# Substitutions in a minibinder against a Streptomyces HNH nuclease domain-containing protein

The target is an HNH nuclease domain-containing protein from Streptomyces.

Target sequence: MEQQIADLLDEQEELDLPQEQLEAAEGESEEESEEESSQGEKFPKTRAARIQRLVRDAAVSRNVKDLYGGECQACGLRLVGPDGRPYSEGAHIRPLGKPHCGPDVEPNVLCLCPNCHVRLDIGAIIIEDDWSIIVRAGELGGNVLSKLKRKKEHHVHLDYVRYHREWWLEKGDPSQE

Starting binder sequence: PSPPTRALMRELISLFQHRTILRGLLREQKGSGNPYFVRDIKAEIEINKADLLETARMIDQQVEAEANQ

Structure prediction before any mutation:
């Protein structure tokens, strides 16, 4: 059984090769020592929780992107592939995980193009309490809307907006460390 | 199959179900340009691969042990 499963998994990986333009970020070096694991209910439960978190993360992002039809809330760009489907990214305003620990909820997610997603994540743009978009740094190479586009159904929470702005103005300043 | 072997087979089925979910997420997100999320999904796929192979090995061992009783 083990060898048959190994062969199946290798075949699956070969079928996934056509996406070469998506070389995952080069230079990822993740070395994880696997702790001693015991058989039992605990591991399946923990595994299911990890999977459910990934599914939730993807679903929250997908729902926001669908609401905007793939139109960037920060610049209005709508990228469309050859199949006619729009492309956009679900950006967390307050980032997930340490040290930020932002929640994976629609009020914390924006529909952004790849450029504006990066701009948000590196603090090149910040959002004011009146939803004005402020360009903080550098050459953007493109237009940014004066105000964040928001639909009535999408209740972006100002607490996340303030967290992101304060982090980049006060604690996340890239000036030098 | 014995109760211990059947429990391992249920775990194997669950791991394949998780793998289907994870591969679907990777296809959806790999083209999106979010390297953090793609990396997390890939890491979970590697864990899933290791768990599939370990569970399959445990089934082979359990069946062999039962056949030799």
């Amino acid at each position: 059984m083990e060898q048959q499963i190994a062969d199946l998994l290798d075949e699956q990986e070969e079928l996934d090769l056509p996406q070469e333009q998506l070389e995952a970020a080069e230079g990822e070096s993740e070395e994880e020592s696997e702790e001693e694991s015991s058989q039992g209910e605990k591991f399946p439960k923990t595994r299911a929780a990890r999977i459910q978190r990934l599914v939730r993360d993807a679903a929250v992002s997908r729902n926001v992107k669908d609401l905007y039809g793939g139109e960037c809330q920060a610049c209005g760009l709508r990228l469309v592939g050859p199949d006619g489907r729009p492309y956009s990214e679900g950006a967390h305003i307050r980032p997930l995980g340490k040290p930020h620990c932002g929640p994976d909820v629609e009020p914390n997610v924006l529909c952004l193009c790849p450029n504006c997603h990066v701009r948000l994540d590196i603090g090149a743009i910040i959002i004011e309490d009146d939803w004005s978009i402020i360009v903080r740094a550098g050459e953007l190479g493109g237009n940014v809307l004066s105000k964040l586009k928001r639909k009535k159904e999408h209740h972006v929470h100002l607490d996340y907006v303030r967290y992101h702005r304060e982090w980049w103005l006060e604690k996340g300043d890239p000036s030098q460390e | 199959p014995s109760p211990p072997t059947r429990a391992l087979m249920r775990e194997l089925i669950s791991l394949f179900q998780h793998r289907t979910i994870l591969r679907g997420l990777l296809r959806e997100q790999k083209g999106s340009g979010n390297p953090y999320f793609v990396r997390d999904i890939k890491a979970e796929i590697e864990i899933n691969k290791a768990d599939l192979l370990e569970t399959a090995r445990m089934i082979d061992q359990q069946v062999e042990a039962e056949a030799n009783q």

All structures and binding effects described here are predicted by computation, and none is measured in the laboratory.

1. Binder G33 lies in the loop between the binder's two helices and has no stable contact with the target. Is the G33->S variant worth synthesizing if the goal is tighter binding? Likely yes, since it is predicted to bind better than the starting design. The serine hydrogen-bonds to target H92, including its backbone, so a small polar side chain probably helps anchor the loop. This variant becomes the working design.

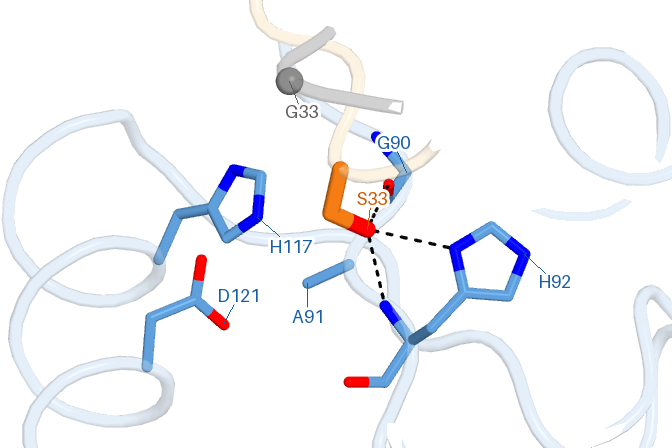
G33->S near target G90, A91, H92, H117 and D121, with the old binder laid onto the new pose, the old residue in gray, the new one in orange and target residues in blue. Throughout, dashed lines are the polar contacts of just the one model drawn; a bond that most other predictions lack is treated as absent in the text.

2. The binder's next loop residue, N34, rests against target L96. Would N34->L be a step backward? Yes, predicted binding worsens sharply. No reliable placement emerges for this variant, so its contacts cannot be read. Leucine is close to asparagine in size, which suggests that the polar amide matters here. N34 stays.

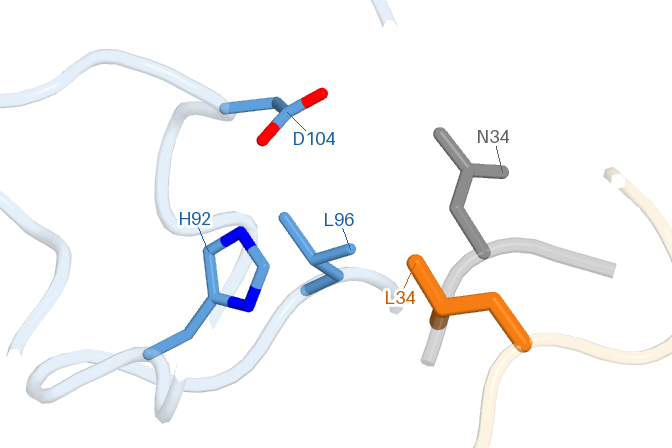
N34->L, with target H92, L96 and D104.

3. N34->Y puts an aromatic ring at the same binder position beside target L96. Does this variant hold on to the target more tightly? Seemingly not; its modelled grip loosens greatly. The tyrosine still meets target L96, and binder I41 gains contact with target L54, but binder S33 loses a hydrogen bond to target H92. Taken with the leucine result, this suggests that the loop needs asparagine's compact, polar shape. N34 is again retained.

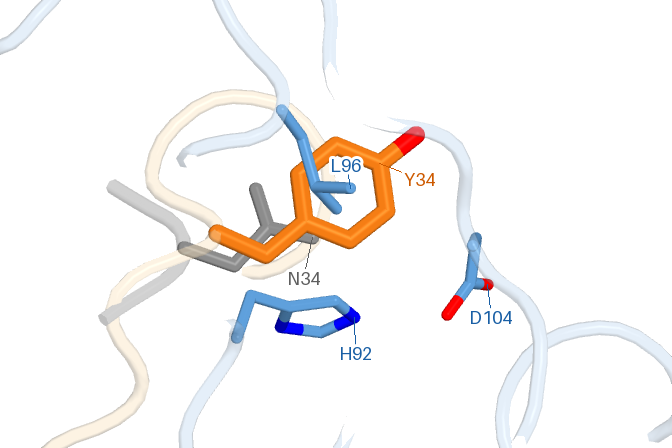
N34->Y, with target H92, L96 and D104.

4. In the binder's second helix, A56 sits against target M1 and E2. Is A56->G worth making for tighter binding? Likely yes, as predicted binding improves. The glycine only grazes target M1, E2 and I5, while binder L12 now reaches target M1. Glycine usually costs a helix some stability, but removing the methyl group may let this end of the target settle against the binder. G56 joins S33 in the working design.

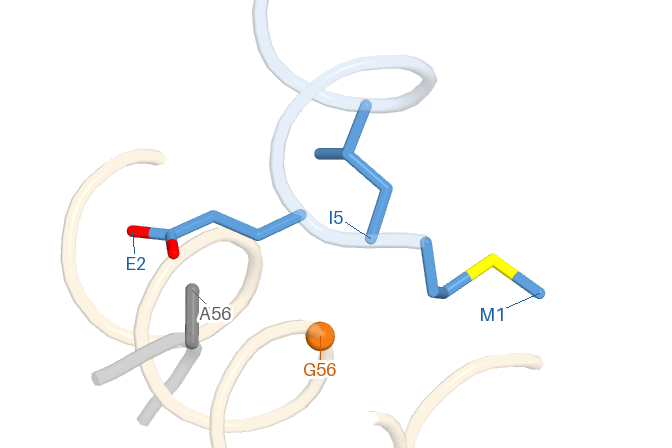
A56->G, with target M1, E2 and I5.

5. Binder K30, in the loop, makes a backbone hydrogen bond to target Y87. Would K30->L set the binder back? Yes, computed binding is far worse. The backbone bond survives, but the binder shifts and the leucine meets target I5. Binder L12 and F16 lose that residue, and L12 also loses target M1. The new hydrophobic group may favor a competing arrangement, whose added hydrogen bonds to target R47 do not compensate. K30 stays.

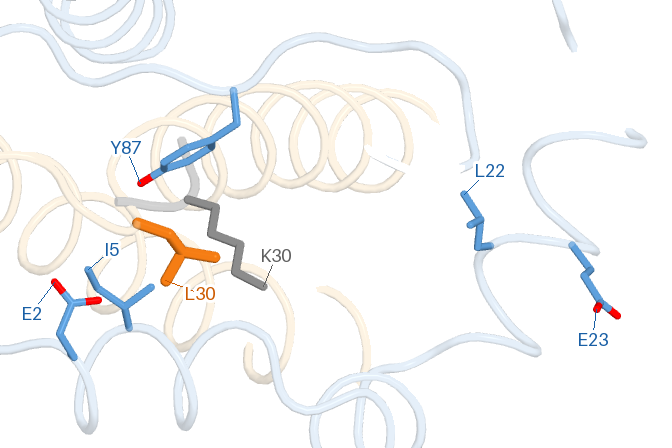
K30->L, with target E2, I5, L22, E23 and Y87.

6. Binder L52, in the second helix, lies against target L9. Does the L52->I variant grip more tightly? Seemingly not; its predicted hold loosens. The binder moves, placing the isoleucine against target L15, and binder L12 and F16 leave target I5. Isoleucine branches closer to the backbone than leucine does, so shape probably matters here as well as hydrophobicity. The working design keeps L52.

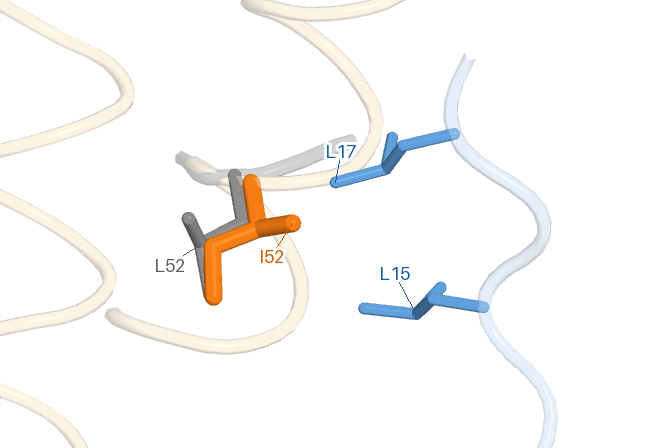
L52->I, with target L15 and L17 and the old binder laid onto the new pose.

7. Early in the second helix, binder F37 contacts target L54, D57 and A58. Does F37->L merit synthesis as a tighter binder? Likely yes, because the predicted gain is large. The leucine keeps target D57 and A58, while binder I41 takes over the contact with target L54. A smaller hydrophobic side chain may let the two helices fit together better than the ring allows. L37 is carried forward with S33 and G56.

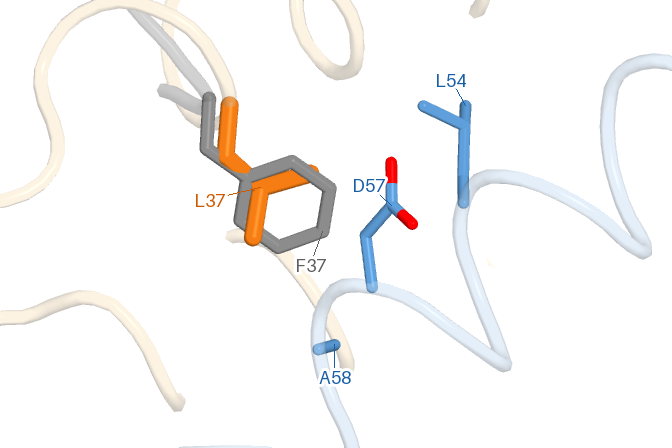
F37->L, with target L54, D57 and A58.

8. In the first helix, binder R23 leans on target Q12 and forms a salt bridge with target D16. Would R23->T be a step backward? No, the prediction is closer to standing still. The threonine lacks the salt bridge and scarcely reaches target Q12. That charge pair may contribute little, as is common when water competes for both partners. R23 remains.

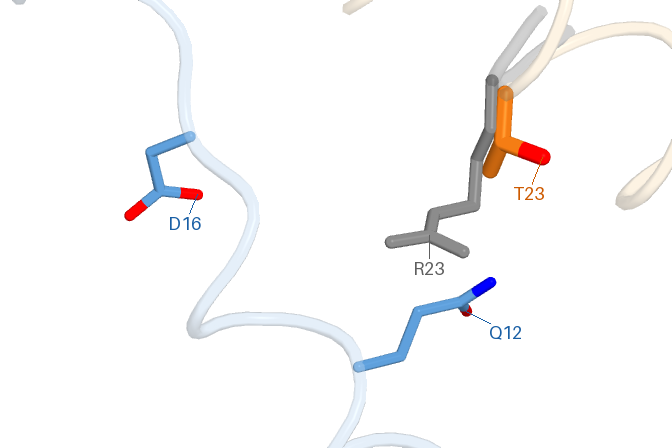
R23->T, with target Q12 and D16.

9. Binder G31, in the loop, just brushes target Y87, E89 and H117. Does G31->N give a firmer hold? Seemingly not; the modelled grip weakens. The asparagine only skims target Y87 and E89, and the binder changes position. Among the losses are binder L12's contact with target M1 and binder R19's hydrogen bond to target Q12. The loop may depend on glycine's small size or backbone freedom, and G31 is kept.

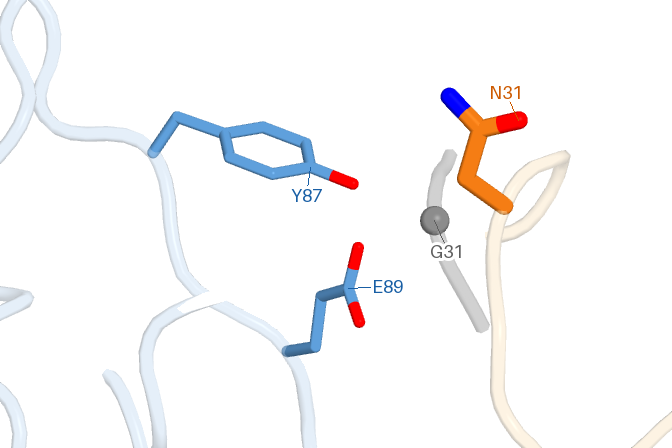
G31->N, with target Y87 and E89.

10. Binder H18, in the first helix, hydrogen-bonds to target R47 and rests against both it and target I51. Is H18->D worth synthesizing to tighten binding? Probably not; predicted binding looks unchanged. The aspartate forms a salt bridge with target R47 and still touches target I51. One polar interaction seems to replace another of similar value, and new contacts from binder S14 and L26 bring no clear benefit. H18 stays.

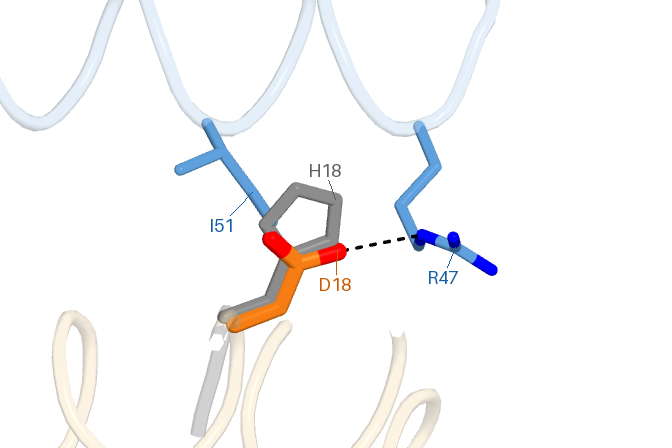
H18->D, with target R47 and I51.

11. In the current working design, loop residue K30 lies against target Y87. Would K30->P lose ground? No, computed binding stays about level. The proline variant has a backbone hydrogen bond to target Y87, and the binder shifts, trading some contacts with target M1, L8 and L9 for others with target R47, A48 and L54. Lysine's charge thus appears dispensable, and the earlier penalty may be specific to leucine, although that variant lacks L37. K30 is retained.

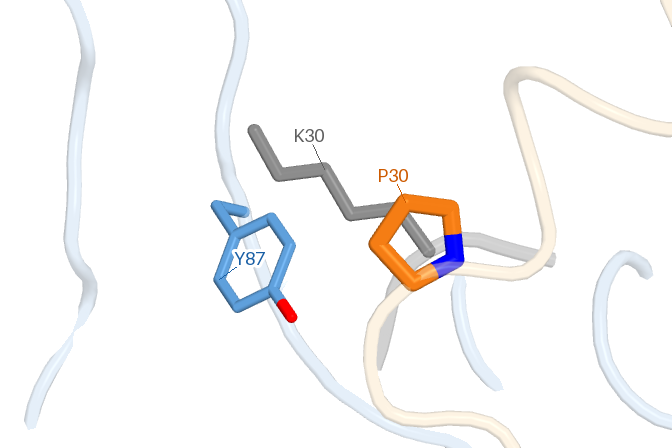
K30->P, with target Y87 and the old binder laid onto the new pose.

12. Binder D60, in the second helix, touches target M1 and hydrogen-bonds to the backbone of target M1 and E2, but it also sits near E2's negative charge. Does the D60->S variant hold on more tightly? Seemingly not; its predicted grip stays similar. The serine keeps only the bond to target M1, and binder L12 and L53 each lose some packing. Relief from charge repulsion may offset these losses. D60 remains.

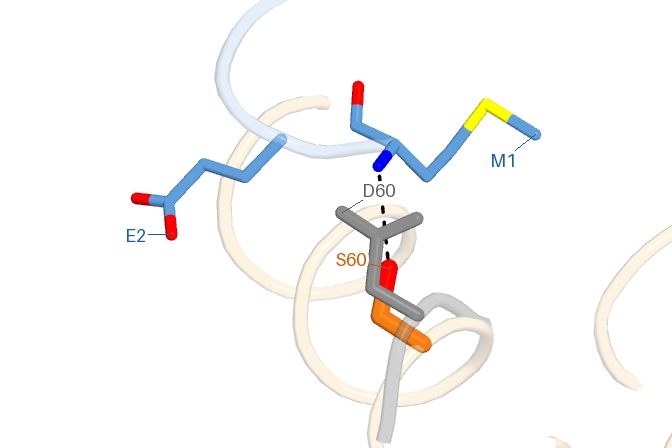
D60->S, with target M1 and E2.

13. Late in the first helix, binder E28 lies along target R62 and forms a salt bridge with it. Is E28->T worth making for a stronger interaction? No, it is predicted to bind worse. The threonine makes a backbone hydrogen bond to target K65 instead, and the binder moves, taking its L12 away from target M1 and I5. The lost charge pair probably helps hold the binder in position. E28 stays.

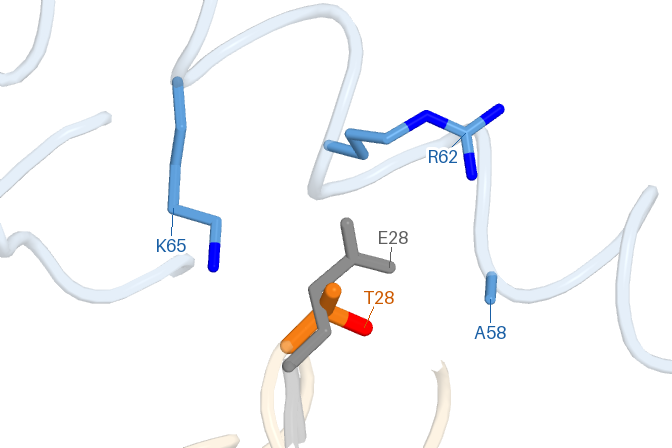
E28->T, with target A58, R62 and K65.

14. Binder D51, in the second helix, makes only glancing contact with target R47. Would D51->E be a setback? No, modelled binding hardly moves. The longer side chain forms a salt bridge with target R47, while binder L53 loses contact with target L9. These effects may cancel, or the arginine, which also pairs with binder E11, may gain little from another acid. D51 is kept.

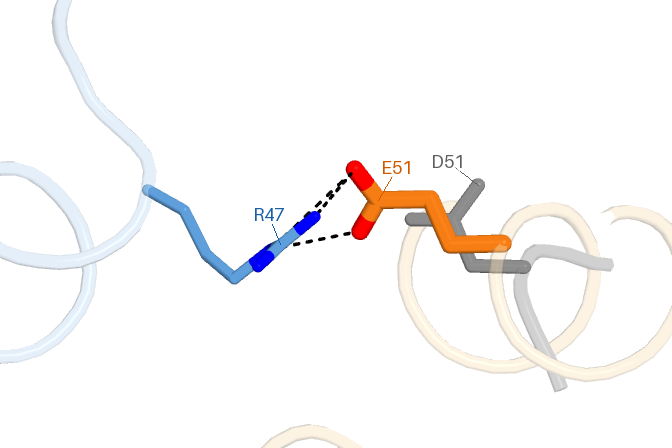
D51->E, with target R47.

15. G31->L places a hydrophobic side chain where the binder's loop glycine lightly touches target Y87, E89 and H117. Does this variant cling more tightly? Seemingly not; its computed hold weakens. The leucine settles against target Y87, but binder K30 loses that contact and binder S33 loses its bond to the backbone of target H92. Since both polar and hydrophobic replacements fare worse, glycine's size or flexibility is probably what counts. G31 stays.

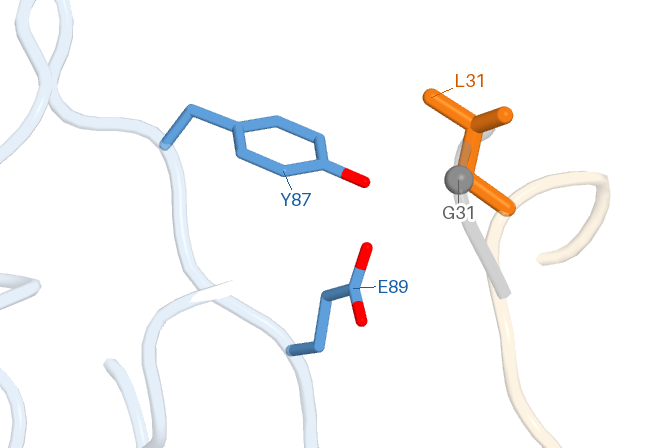
G31->L, with target Y87 and E89.

16. Binder F16, in the first helix, nestles against target I5 and L8. Is F16->I worth synthesizing for tighter binding? Probably not; binding is expected to be about the same. The isoleucine finds no lasting contact, and in the shifted complex binder L12 leaves target M1 and I5 while binder S14 hydrogen-bonds to target R47. The contacts do not readily explain why the lost packing costs so little. F16 remains.

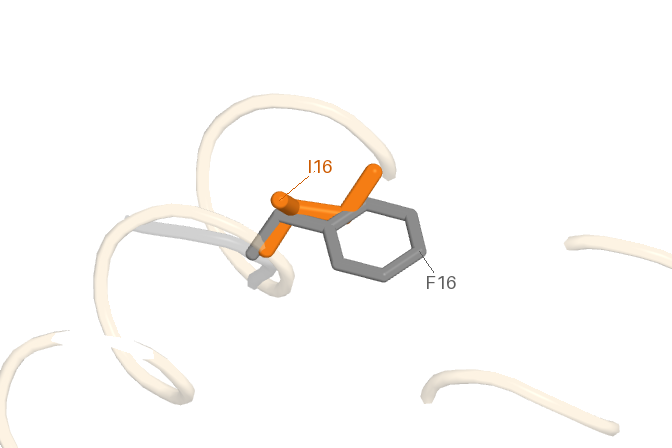
F16->I, with the old binder laid onto the new pose and no target residue near enough to draw.

17. Binder T5, early in the first helix, has no persistent contact with the target. Would T5->I be a step backward? No, predicted binding more or less stands still. The isoleucine also makes no stable contact, probably because this position lies outside the interface. A new contact between binder P35 and target A25 brings no evident benefit, and T5 is kept.

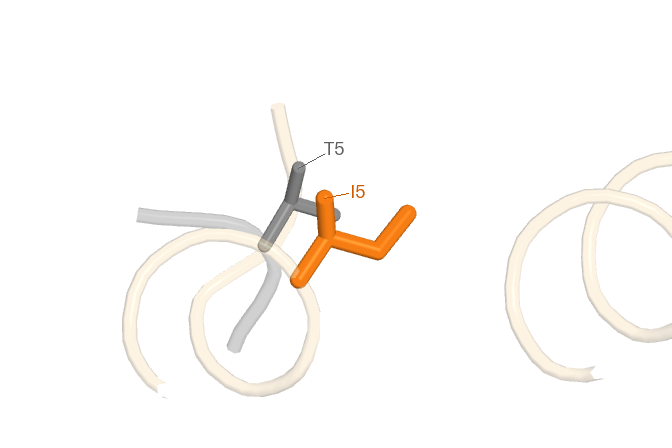
T5->I, with no target residue near enough to draw.

The best design overall carries G33->S, F37->L and A56->G. It is predicted to bind far better than the starting design, and its interface is modelled with confidence.

Final binder sequence: PSPPTRALMRELISLFQHRTILRGLLREQKGSSNPYLVRDIKAEIEINKADLLETGRMIDQQVEAEANQ

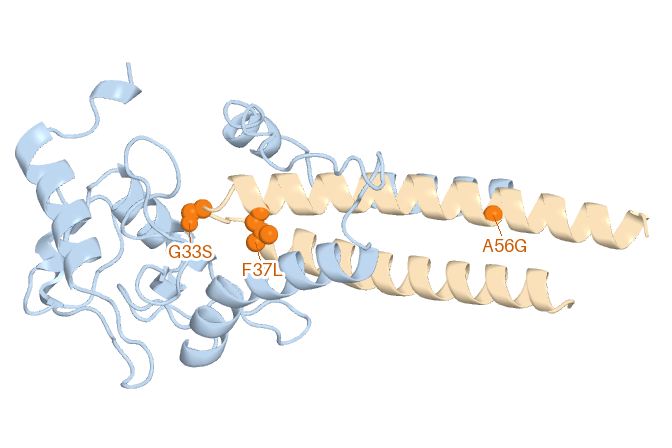
The whole final complex, with the target in pale blue, the binder in pale orange and the side chains that differ from the start as orange spheres.

Against this target, the predictions favor a binder whose helices cover two hydrophobic patches. Binder L12, F16, L52, L53 and I59 cover target M1, I5, L8 and L9, while binder L22, L25, L37 and I41 cover target I51, L54, V55 and A58. Fit appears to matter more than bulk: the binder does better with leucine than phenylalanine at 37, glycine than alanine at 56, and leucine than isoleucine at 52, although isoleucine is tolerated at 16.

In the binder's loop, the predictions favor glycine at 31, serine at 33 to hydrogen-bond with target G90 and H92, and asparagine at 34, which in the final model touches target L96 and hydrogen-bonds to target D104. Of the salt bridges probed, that between binder E28 and target R62 appears most worth preserving, whereas the changes at binder positions 18, 23, 51 and 60 make little difference. Binder E11, D40, E44 and K49 pair with target R47, R53, R50 and E13, respectively, but no variant tests their value.

The predictions argue against leucine or tyrosine at binder position 34, leucine at 30, asparagine or leucine at 31, and threonine at 28. They also favor judging a substitution across the whole interface, since a contact gained in one place often comes with a loss in another.